# Nanobody design against a PadR-family regulator

Target, the transcription regulator PadR N-terminal domain-containing protein from Candidatus Bathyarchaeota archaeon: MPRKQGSIGKTKLMMLAIIYYLEKRRGEKPYGYAIWQILKKVFKSYLKPMDVRNIYRHLRDLTNMEYIKKVEVETVKGAPDRQLYALTDKGKKFTEDECKNHLELLEKSGNS

Starting nanobody (VHH): EVQLVESGGGLVQAGGSLRLSCVASGIILSRYLMAWYRQPPGNERDWVATIYGDDTDYADSVKGRFTVSRDNAKNTLYLQMNSLEPEDTATYYCWDGQHDIWGQGTLVTVSS

Predicted complex (target, then binder):
């Protein structure tokens, strides 16, 4: 069944929670590969392998929905460029309201 | 235009080895998150391996048997598959995570 316009799928919710956690807990602006690694590490039991294949499409969608924004591109010698993301005010509020269980899982994984 | 072309598939006996290639055009492979996926007959595509810069990662089912690598001069991604099992039978796909582009796939059949 197609989702309603404006609805957020489970992978996008997890990604918002990851971005929120990294910003608030660790003072970082994450990039796609970092988000993908945490998605696989923390949320592995909640996702099928194909659920995580579209990470960059999800980032585009979340940007277009104005929950996140592109900030800077990090250039690292000998490594791929990193497009960094940050939550908007809209994204922060939405994540705080809708991702409490996801944030709890992330906090537990960070305390191990 | 971005294109990915897989090759190297075929019929191989259990315990054997096979090397798959993915030639990219329209992108510089080393700048992006690239991956191998596979689709067993009648099943969903499963993630196999990822390469991002010099960082590689593997699904548990193939770890220690498969190796992903890249030849930057040929703009080609490789998957070396050793100790093949009948359960490895699938169509193997190369994937560009940045543009969400897939190749057409190459069939690997592992006979017992």

The site is largely helical. It combines the aromatic and nonpolar target residues Tyr33, Trp36, Val52 and Tyr56 with the basic target residues Lys40, Lys44, Arg53 and Arg60. Target loops add Tyr31, Met50, Pro80 and Asp81. The nanobody meets this surface with both its CDR loops and its framework.

All structures and binding effects here are computed rather than measured. Numbering is sequential along each chain, not an antibody scheme, and residues belong to the binder unless marked as the target's. Each variant is made from the baseline, the best design so far.

## 1. Tyr52→Ile

The Tyr52→Ile variant is predicted to associate with the target less readily than the baseline. In CDR2, Tyr52 rests against the target's Tyr31, Tyr33 and Pro80. The isoleucine variant has no reliable modelled pose, but a branched side chain plausibly covers these rings less well than a flat one.

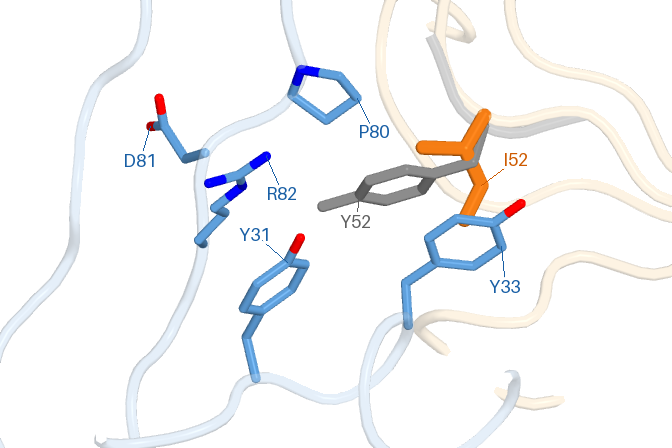
Tyr52→Ile laid onto the baseline pose, with the old side chain gray, the new one orange and target residues, including Tyr31, Tyr33 and Pro80, blue. The close-ups each come from a single predicted structure, whose polar contacts are dashed; the discussion ignores those that don't recur across predictions.

## 2. Asp55→Trp

Versus the baseline, Asp55→Trp is predicted to be the weaker binder. Asp55 in CDR2 lies against target Tyr33. With tryptophan, the binder cannot be placed with confidence. The large indole may be hard to accommodate here.

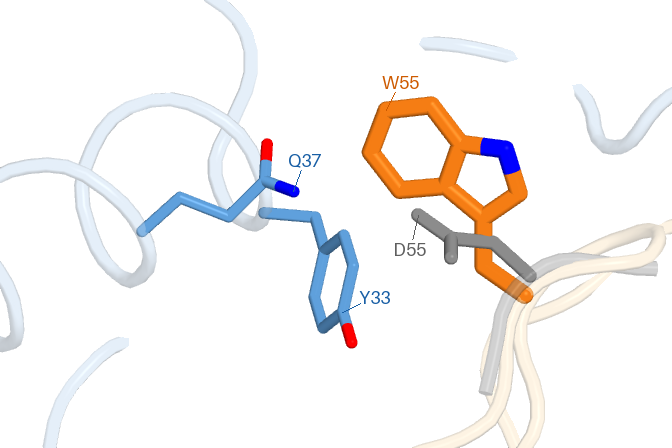
Asp55→Trp with target Tyr33 and Gln37.

## 3. Gln98→Arg

With Gln98→Arg introduced, predicted affinity holds roughly steady. Gln98 in CDR3 only grazes target Tyr56, so there may be little to lose by replacing it. The variant's pose is uncertain, leaving arginine's contacts unknown, and the change is not kept.

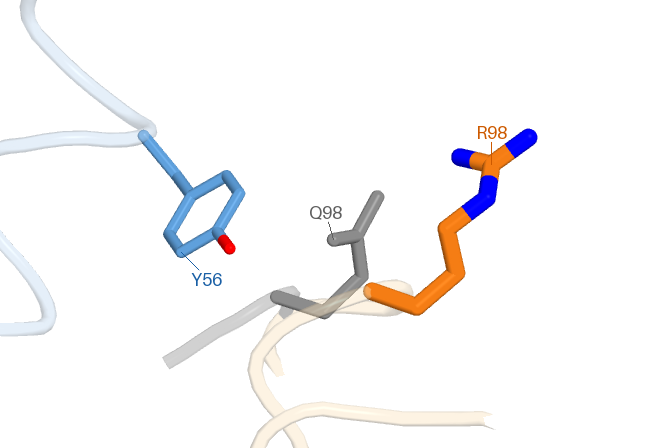
Gln98→Arg with target Tyr56.

## 4. Tyr52→Thr

Computed affinity following Tyr52→Thr decreases relative to the baseline. No dependable pose emerges, but small, polar threonine probably cannot span the target's Tyr31, Tyr33 and Pro80 as tyrosine does. Together with the isoleucine result, this suggests that the ring matters.

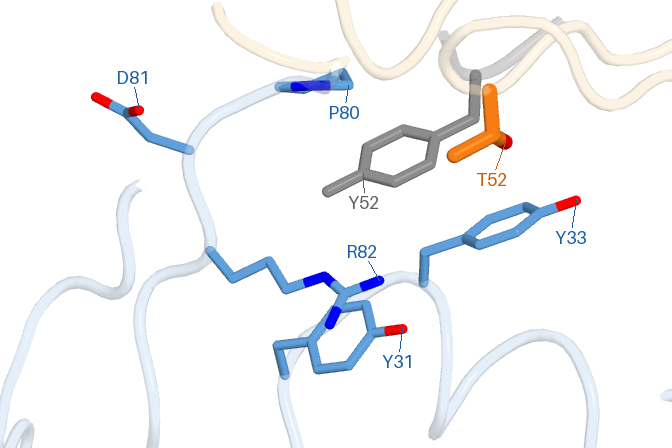
Tyr52→Thr laid onto the baseline pose, with target Tyr31, Tyr33 and Pro80.

## 5. Tyr52→Phe

The Tyr52→Phe variant is predicted to bind more readily and becomes the baseline. Phenylalanine drops the hydroxyl but preserves the packing against the target's Tyr31, Tyr33 and Pro80. In CDR1, the Arg31 backbone gains a hydrogen bond to the backbone of target Asp81. The ring appears to be the useful part, and removing the hydroxyl may let the neighbouring loops settle together.

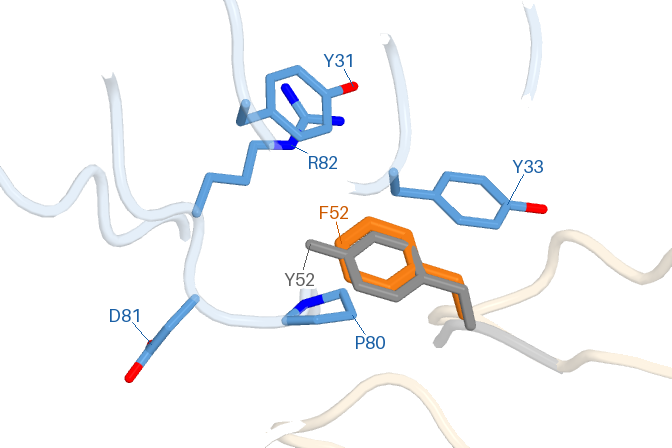
Tyr52→Phe with target Tyr31, Tyr33, Pro80 and Asp81.

## 6. Trp95→Glu

Against the baseline, Trp95→Glu is expected to bind more weakly. Trp95 in CDR3 leans on the target's Val52 and Arg53. Glutamate could in principle pair with that arginine, but no trustworthy pose shows this. Losing the broad indole surface probably costs more than the charge returns.

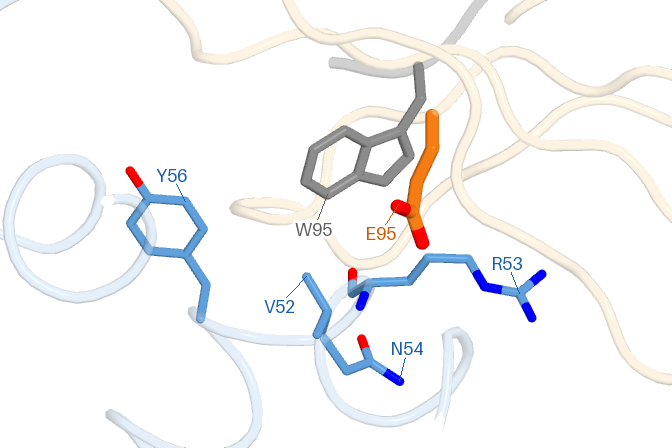
Trp95→Glu with target Val52, Arg53 and Tyr56.

## 7. Gly97→Ala

With Gly97→Ala introduced, predicted affinity rises sharply, and the change is carried forward. Gly97 in CDR3 hardly reaches target Tyr56, whereas alanine's methyl group sits against it. Elsewhere, Leu33 gains contact with target Val52, and Asp57 gains a hydrogen bond to target Tyr33. The methyl likely fills a small gap, and replacing flexible glycine may also steady the loop.

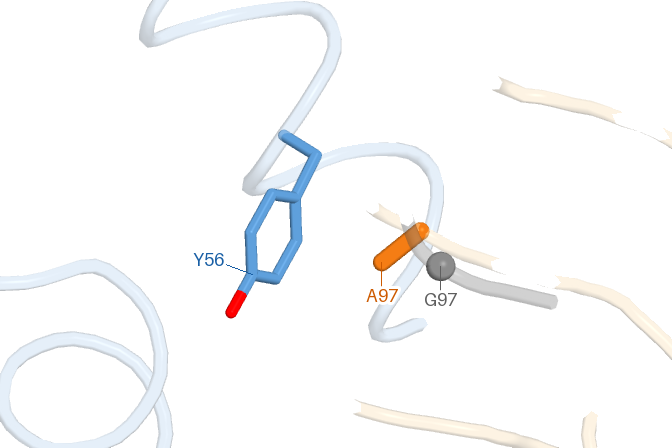
Gly97→Ala with target Tyr56.

## 8. Leu33→Tyr

Modelled affinity following Leu33→Tyr drops far below the baseline. Leu33 in CDR1 nestles among the target's Tyr33, Val52 and Tyr56. The variant yields no convincing pose. A longer, rigid ring with a polar tip may not fit the space that leucine occupies.

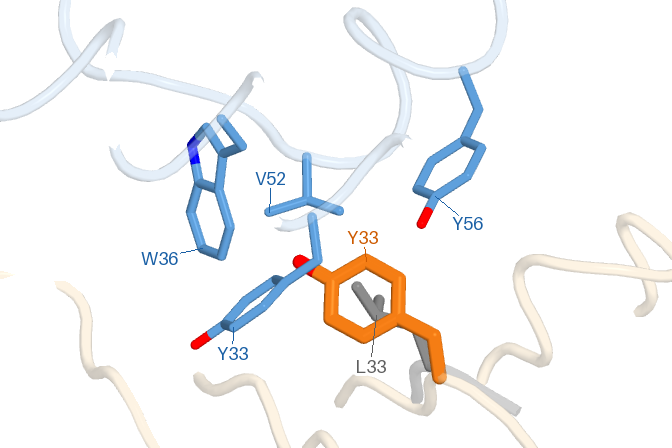
Binder Leu33→Tyr with target Tyr33, Trp36, Val52 and Tyr56.

## 9. Arg31→Tyr

The Arg31→Tyr variant is predicted to associate far less readily than the baseline. Arg31 holds target Asp81 through both a salt bridge and a hydrogen bond between backbones. The new tyrosine instead lies against target Tyr33, with the binder in a different pose. The charge pair therefore seems to help anchor CDR1 to the target loop.

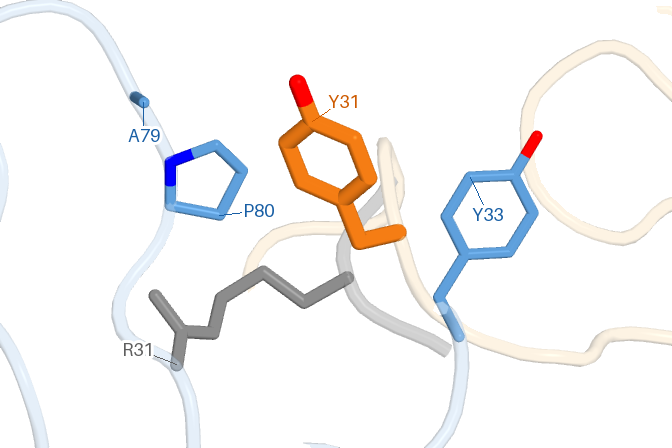
Arg31→Tyr, with the old binder laid onto the new pose, beside target Tyr33, Ala79 and Pro80.

## 10. Leu33→Val

Versus the baseline, Leu33→Val is predicted to be a much weaker binder. Valine still meets the target's Tyr33 and Tyr56 but no longer reaches target Val52. New contacts from Phe52 to target Arg82 and from Trp95 to target Val52 do not compensate. Being nonpolar is apparently not enough here, and leucine's length and shape seem to matter too.

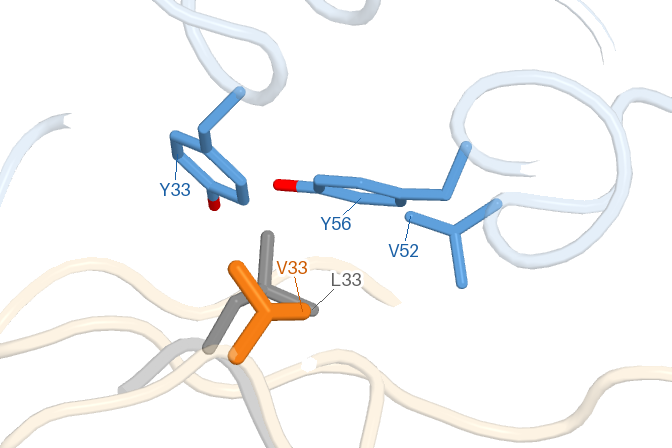
Binder Leu33→Val with target Tyr33, Val52 and Tyr56.

## 11. Ala97→Met

With Ala97→Met introduced, computed affinity falls steeply. The pose shifts, and methionine contacts target Trp36 in place of target Tyr56. Arg31 loses both links to target Asp81, and Leu33 loses target Val52. In exchange, Trp47 meets target Lys40, Phe52 meets target Arg82, and Asp55 hydrogen-bonds to target Tyr33. Position 97 seems to have room for a methyl, while a long chain displaces the binder.

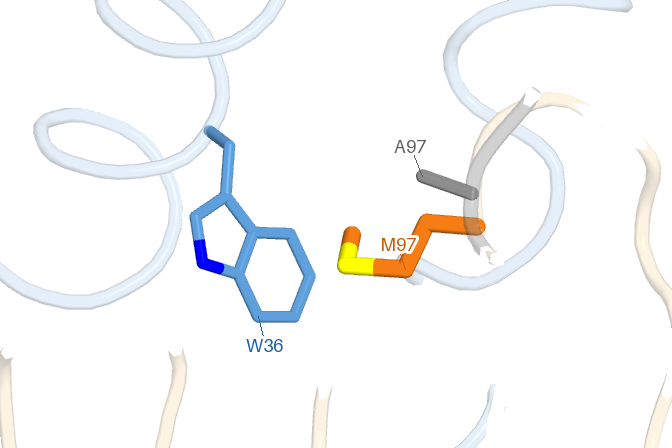
Ala97→Met, with the old binder laid onto the new pose, beside target Trp36.

## 12. Asp57→Phe

Predicted affinity following Asp57→Phe decreases greatly from the baseline. Asp57 in CDR2 hydrogen-bonds to the target's Tyr33 and Trp36 and lies against target Lys40, forming a salt bridge. The variant's pose is unresolved, but a phenyl ring can make none of those polar interactions, which likely explains the loss.

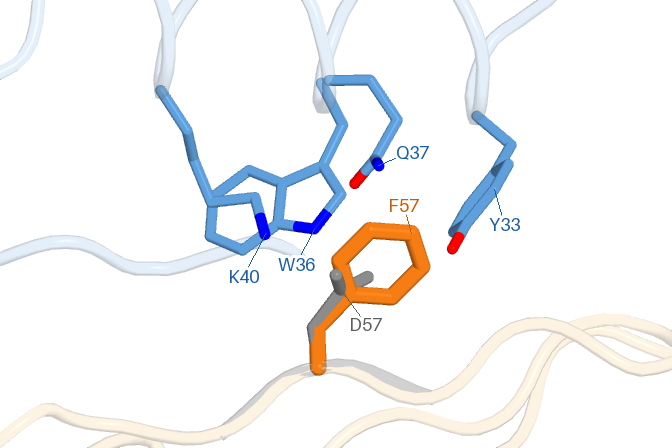
Asp57→Phe laid onto the baseline pose, with target Tyr33, Trp36 and Lys40.

## 13. Asp55→His

The Asp55→His variant is expected to bind about as readily as the baseline and is not adopted. Histidine rests on target Tyr33 as aspartate does, and Trp95 picks up contact with target Val52. Negative charge seems dispensable here, which fits bulk being the problem with tryptophan.

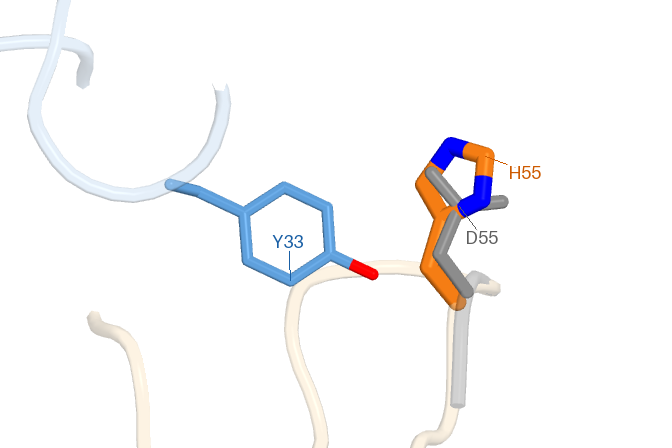
Asp55→His with target Tyr33.

## 14. Asp100→His

Compared with the baseline, Asp100→His is modelled as a far weaker binder. Asp100 in CDR3 forms a salt bridge with target Arg53, whereas histidine merely brushes target Tyr56. The hydrogen bond from Asp57 to target Tyr33 also disappears. Losing the charge pair is the likely main cost, since histidine is mostly neutral.

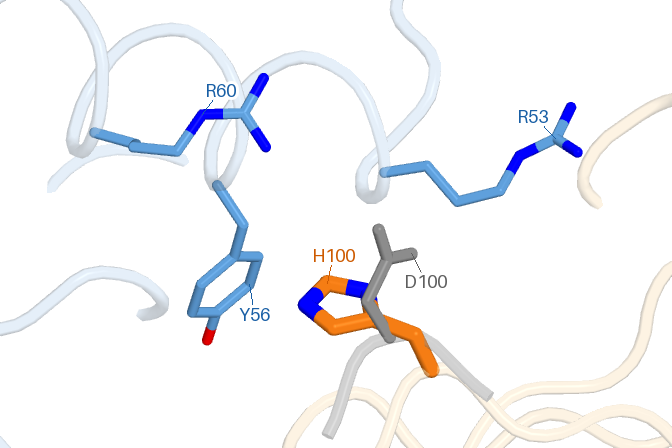
Asp100→His with target Arg53, Tyr56 and Arg60.

## 15. Asp100→Tyr

With Asp100→Tyr introduced, predicted affinity falls sharply. Tyrosine lies against the target's Tyr56 and Arg60 and hydrogen-bonds to the backbone of target Tyr56, while Tyr37 gains contact with target Arg53. However, the salt bridge to target Arg53 is gone, as is the bond from Asp57 to target Tyr33. Added packing apparently cannot replace a well-placed negative charge on this basic patch.

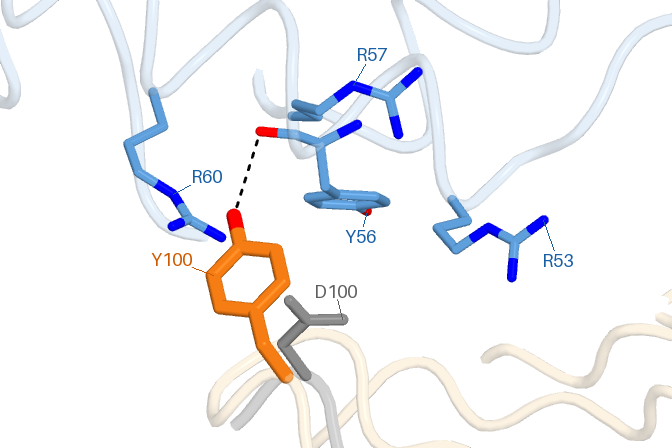
Asp100→Tyr with target Arg53, Tyr56, Arg57 and Arg60.

## 16. Thr50→Leu

Computed affinity following Thr50→Leu increases, and this variant becomes the baseline. Thr50 in CDR2 only skims the target's Tyr33, Trp36 and Val52, while the longer, nonpolar leucine packs against them. Covering this hydrophobic patch seems to outweigh the loss of the hydrogen bond from Asp57 to target Tyr33.

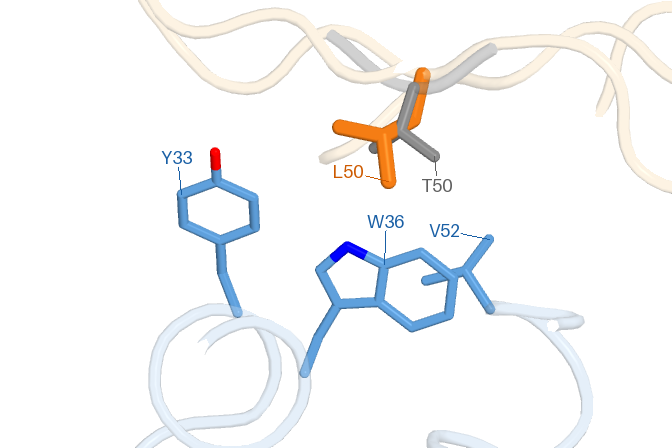
Thr50→Leu with target Tyr33, Trp36 and Val52.

## 17. Tyr32→His

The Tyr32→His variant is predicted to associate about as readily as the baseline and is not retained. Tyr32 in CDR1 has only glancing contact with the target's Pro80 and Asp81, and histidine just brushes the proline. Arg31 adds packing against target Asp81, and Asp55 adds a hydrogen bond to target Tyr33, without evident benefit. Position 32 appears peripheral.

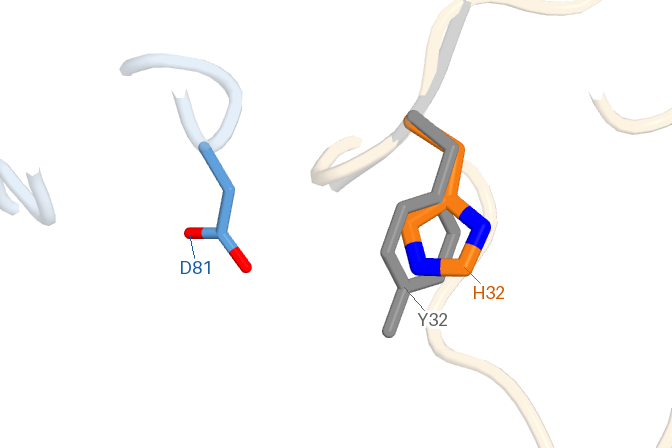
Tyr32→His with target Asp81.

## 18. Leu33→Lys

Versus the baseline, Leu33→Lys is expected to bind much more weakly. There is no reliable pose, but lysine would probably bring a poorly solvated charge among the target's Tyr33, Val52 and Tyr56. Larger, smaller and charged replacements all fare poorly, suggesting a close fit for leucine.

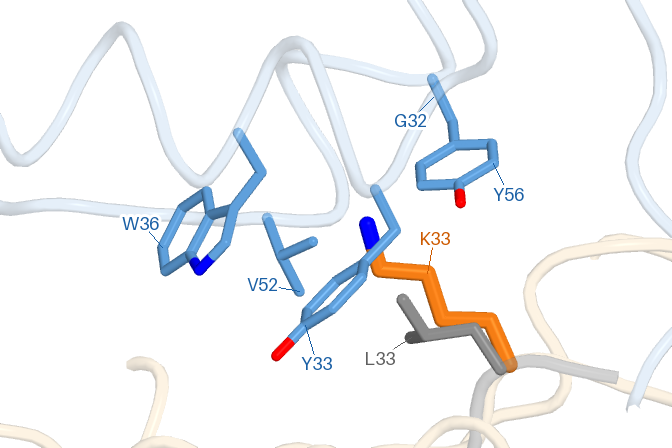
Binder Leu33→Lys laid onto the baseline pose, with target Tyr33, Trp36, Val52 and Tyr56.

## 19. Asp57→Asn

With Asp57→Asn introduced, modelled affinity falls. Aspartate hydrogen-bonds to target Trp36 and forms a salt bridge with target Lys40. Asparagine rests against target Trp36 and hydrogen-bonds to the target's Tyr33 and Lys40, but lacks the charge. Tyr37 gains contact with target Arg53, while Trp47 loses target Val52 and Asp60 loses its salt bridge to target Lys44. Hydrogen bonding alone seems an incomplete substitute for the carboxylate.

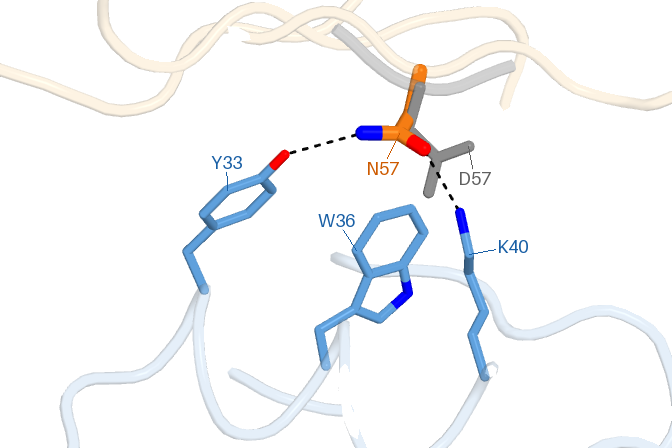
Asp57→Asn with target Tyr33, Trp36 and Lys40.

## Final design

The best design carries Thr50→Leu/Tyr52→Phe/Gly97→Ala. It is predicted to bind far better than the starting nanobody, and its interface is modelled with confidence.

Final sequence: EVQLVESGGGLVQAGGSLRLSCVASGIILSRYLMAWYRQPPGNERDWVALIFGDDTDYADSVKGRFTVSRDNAKNTLYLQMNSLEPEDTATYYCWDAQHDIWGQGTLVTVSS

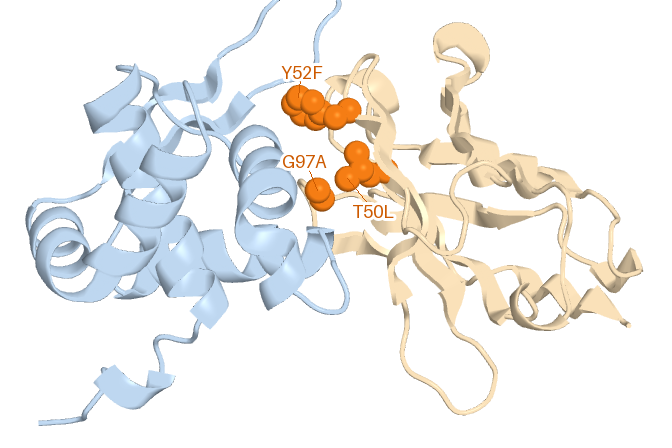
The whole final complex, with the target pale blue, the binder pale orange and the Thr50→Leu/Tyr52→Phe/Gly97→Ala side chains as orange spheres.

## What this target wants from a binder

The predictions favor closely sized nonpolar side chains over the target's Tyr33, Trp36, Val52 and Tyr56: leucine at binder positions 33 and 50, and alanine at 97. They favor phenylalanine at 52 against the target's Tyr31, Tyr33 and Pro80, and tryptophan at 95 against the target's Arg53 and Tyr56.

They also favor complementary charges around this core, with Arg31 facing target Asp81, Asp57 facing target Lys40, and Asp100 facing target Arg53. In the framework, Asp60 pairs with target Lys44, and Tyr37, Trp47 and Trp102 add packing, although no variant tests these positions.

By these predictions, the changes to avoid are removing the rings at 52 or 95, resizing or charging Leu33, adding much bulk at 55 or 97, and trading a salt bridge for packing or neutral hydrogen bonds. Histidine at 32 or 55 and arginine at 98 appear tolerated but bring no clear benefit. The predicted gains come from small nonpolar refinements that keep the key charge pairs in place.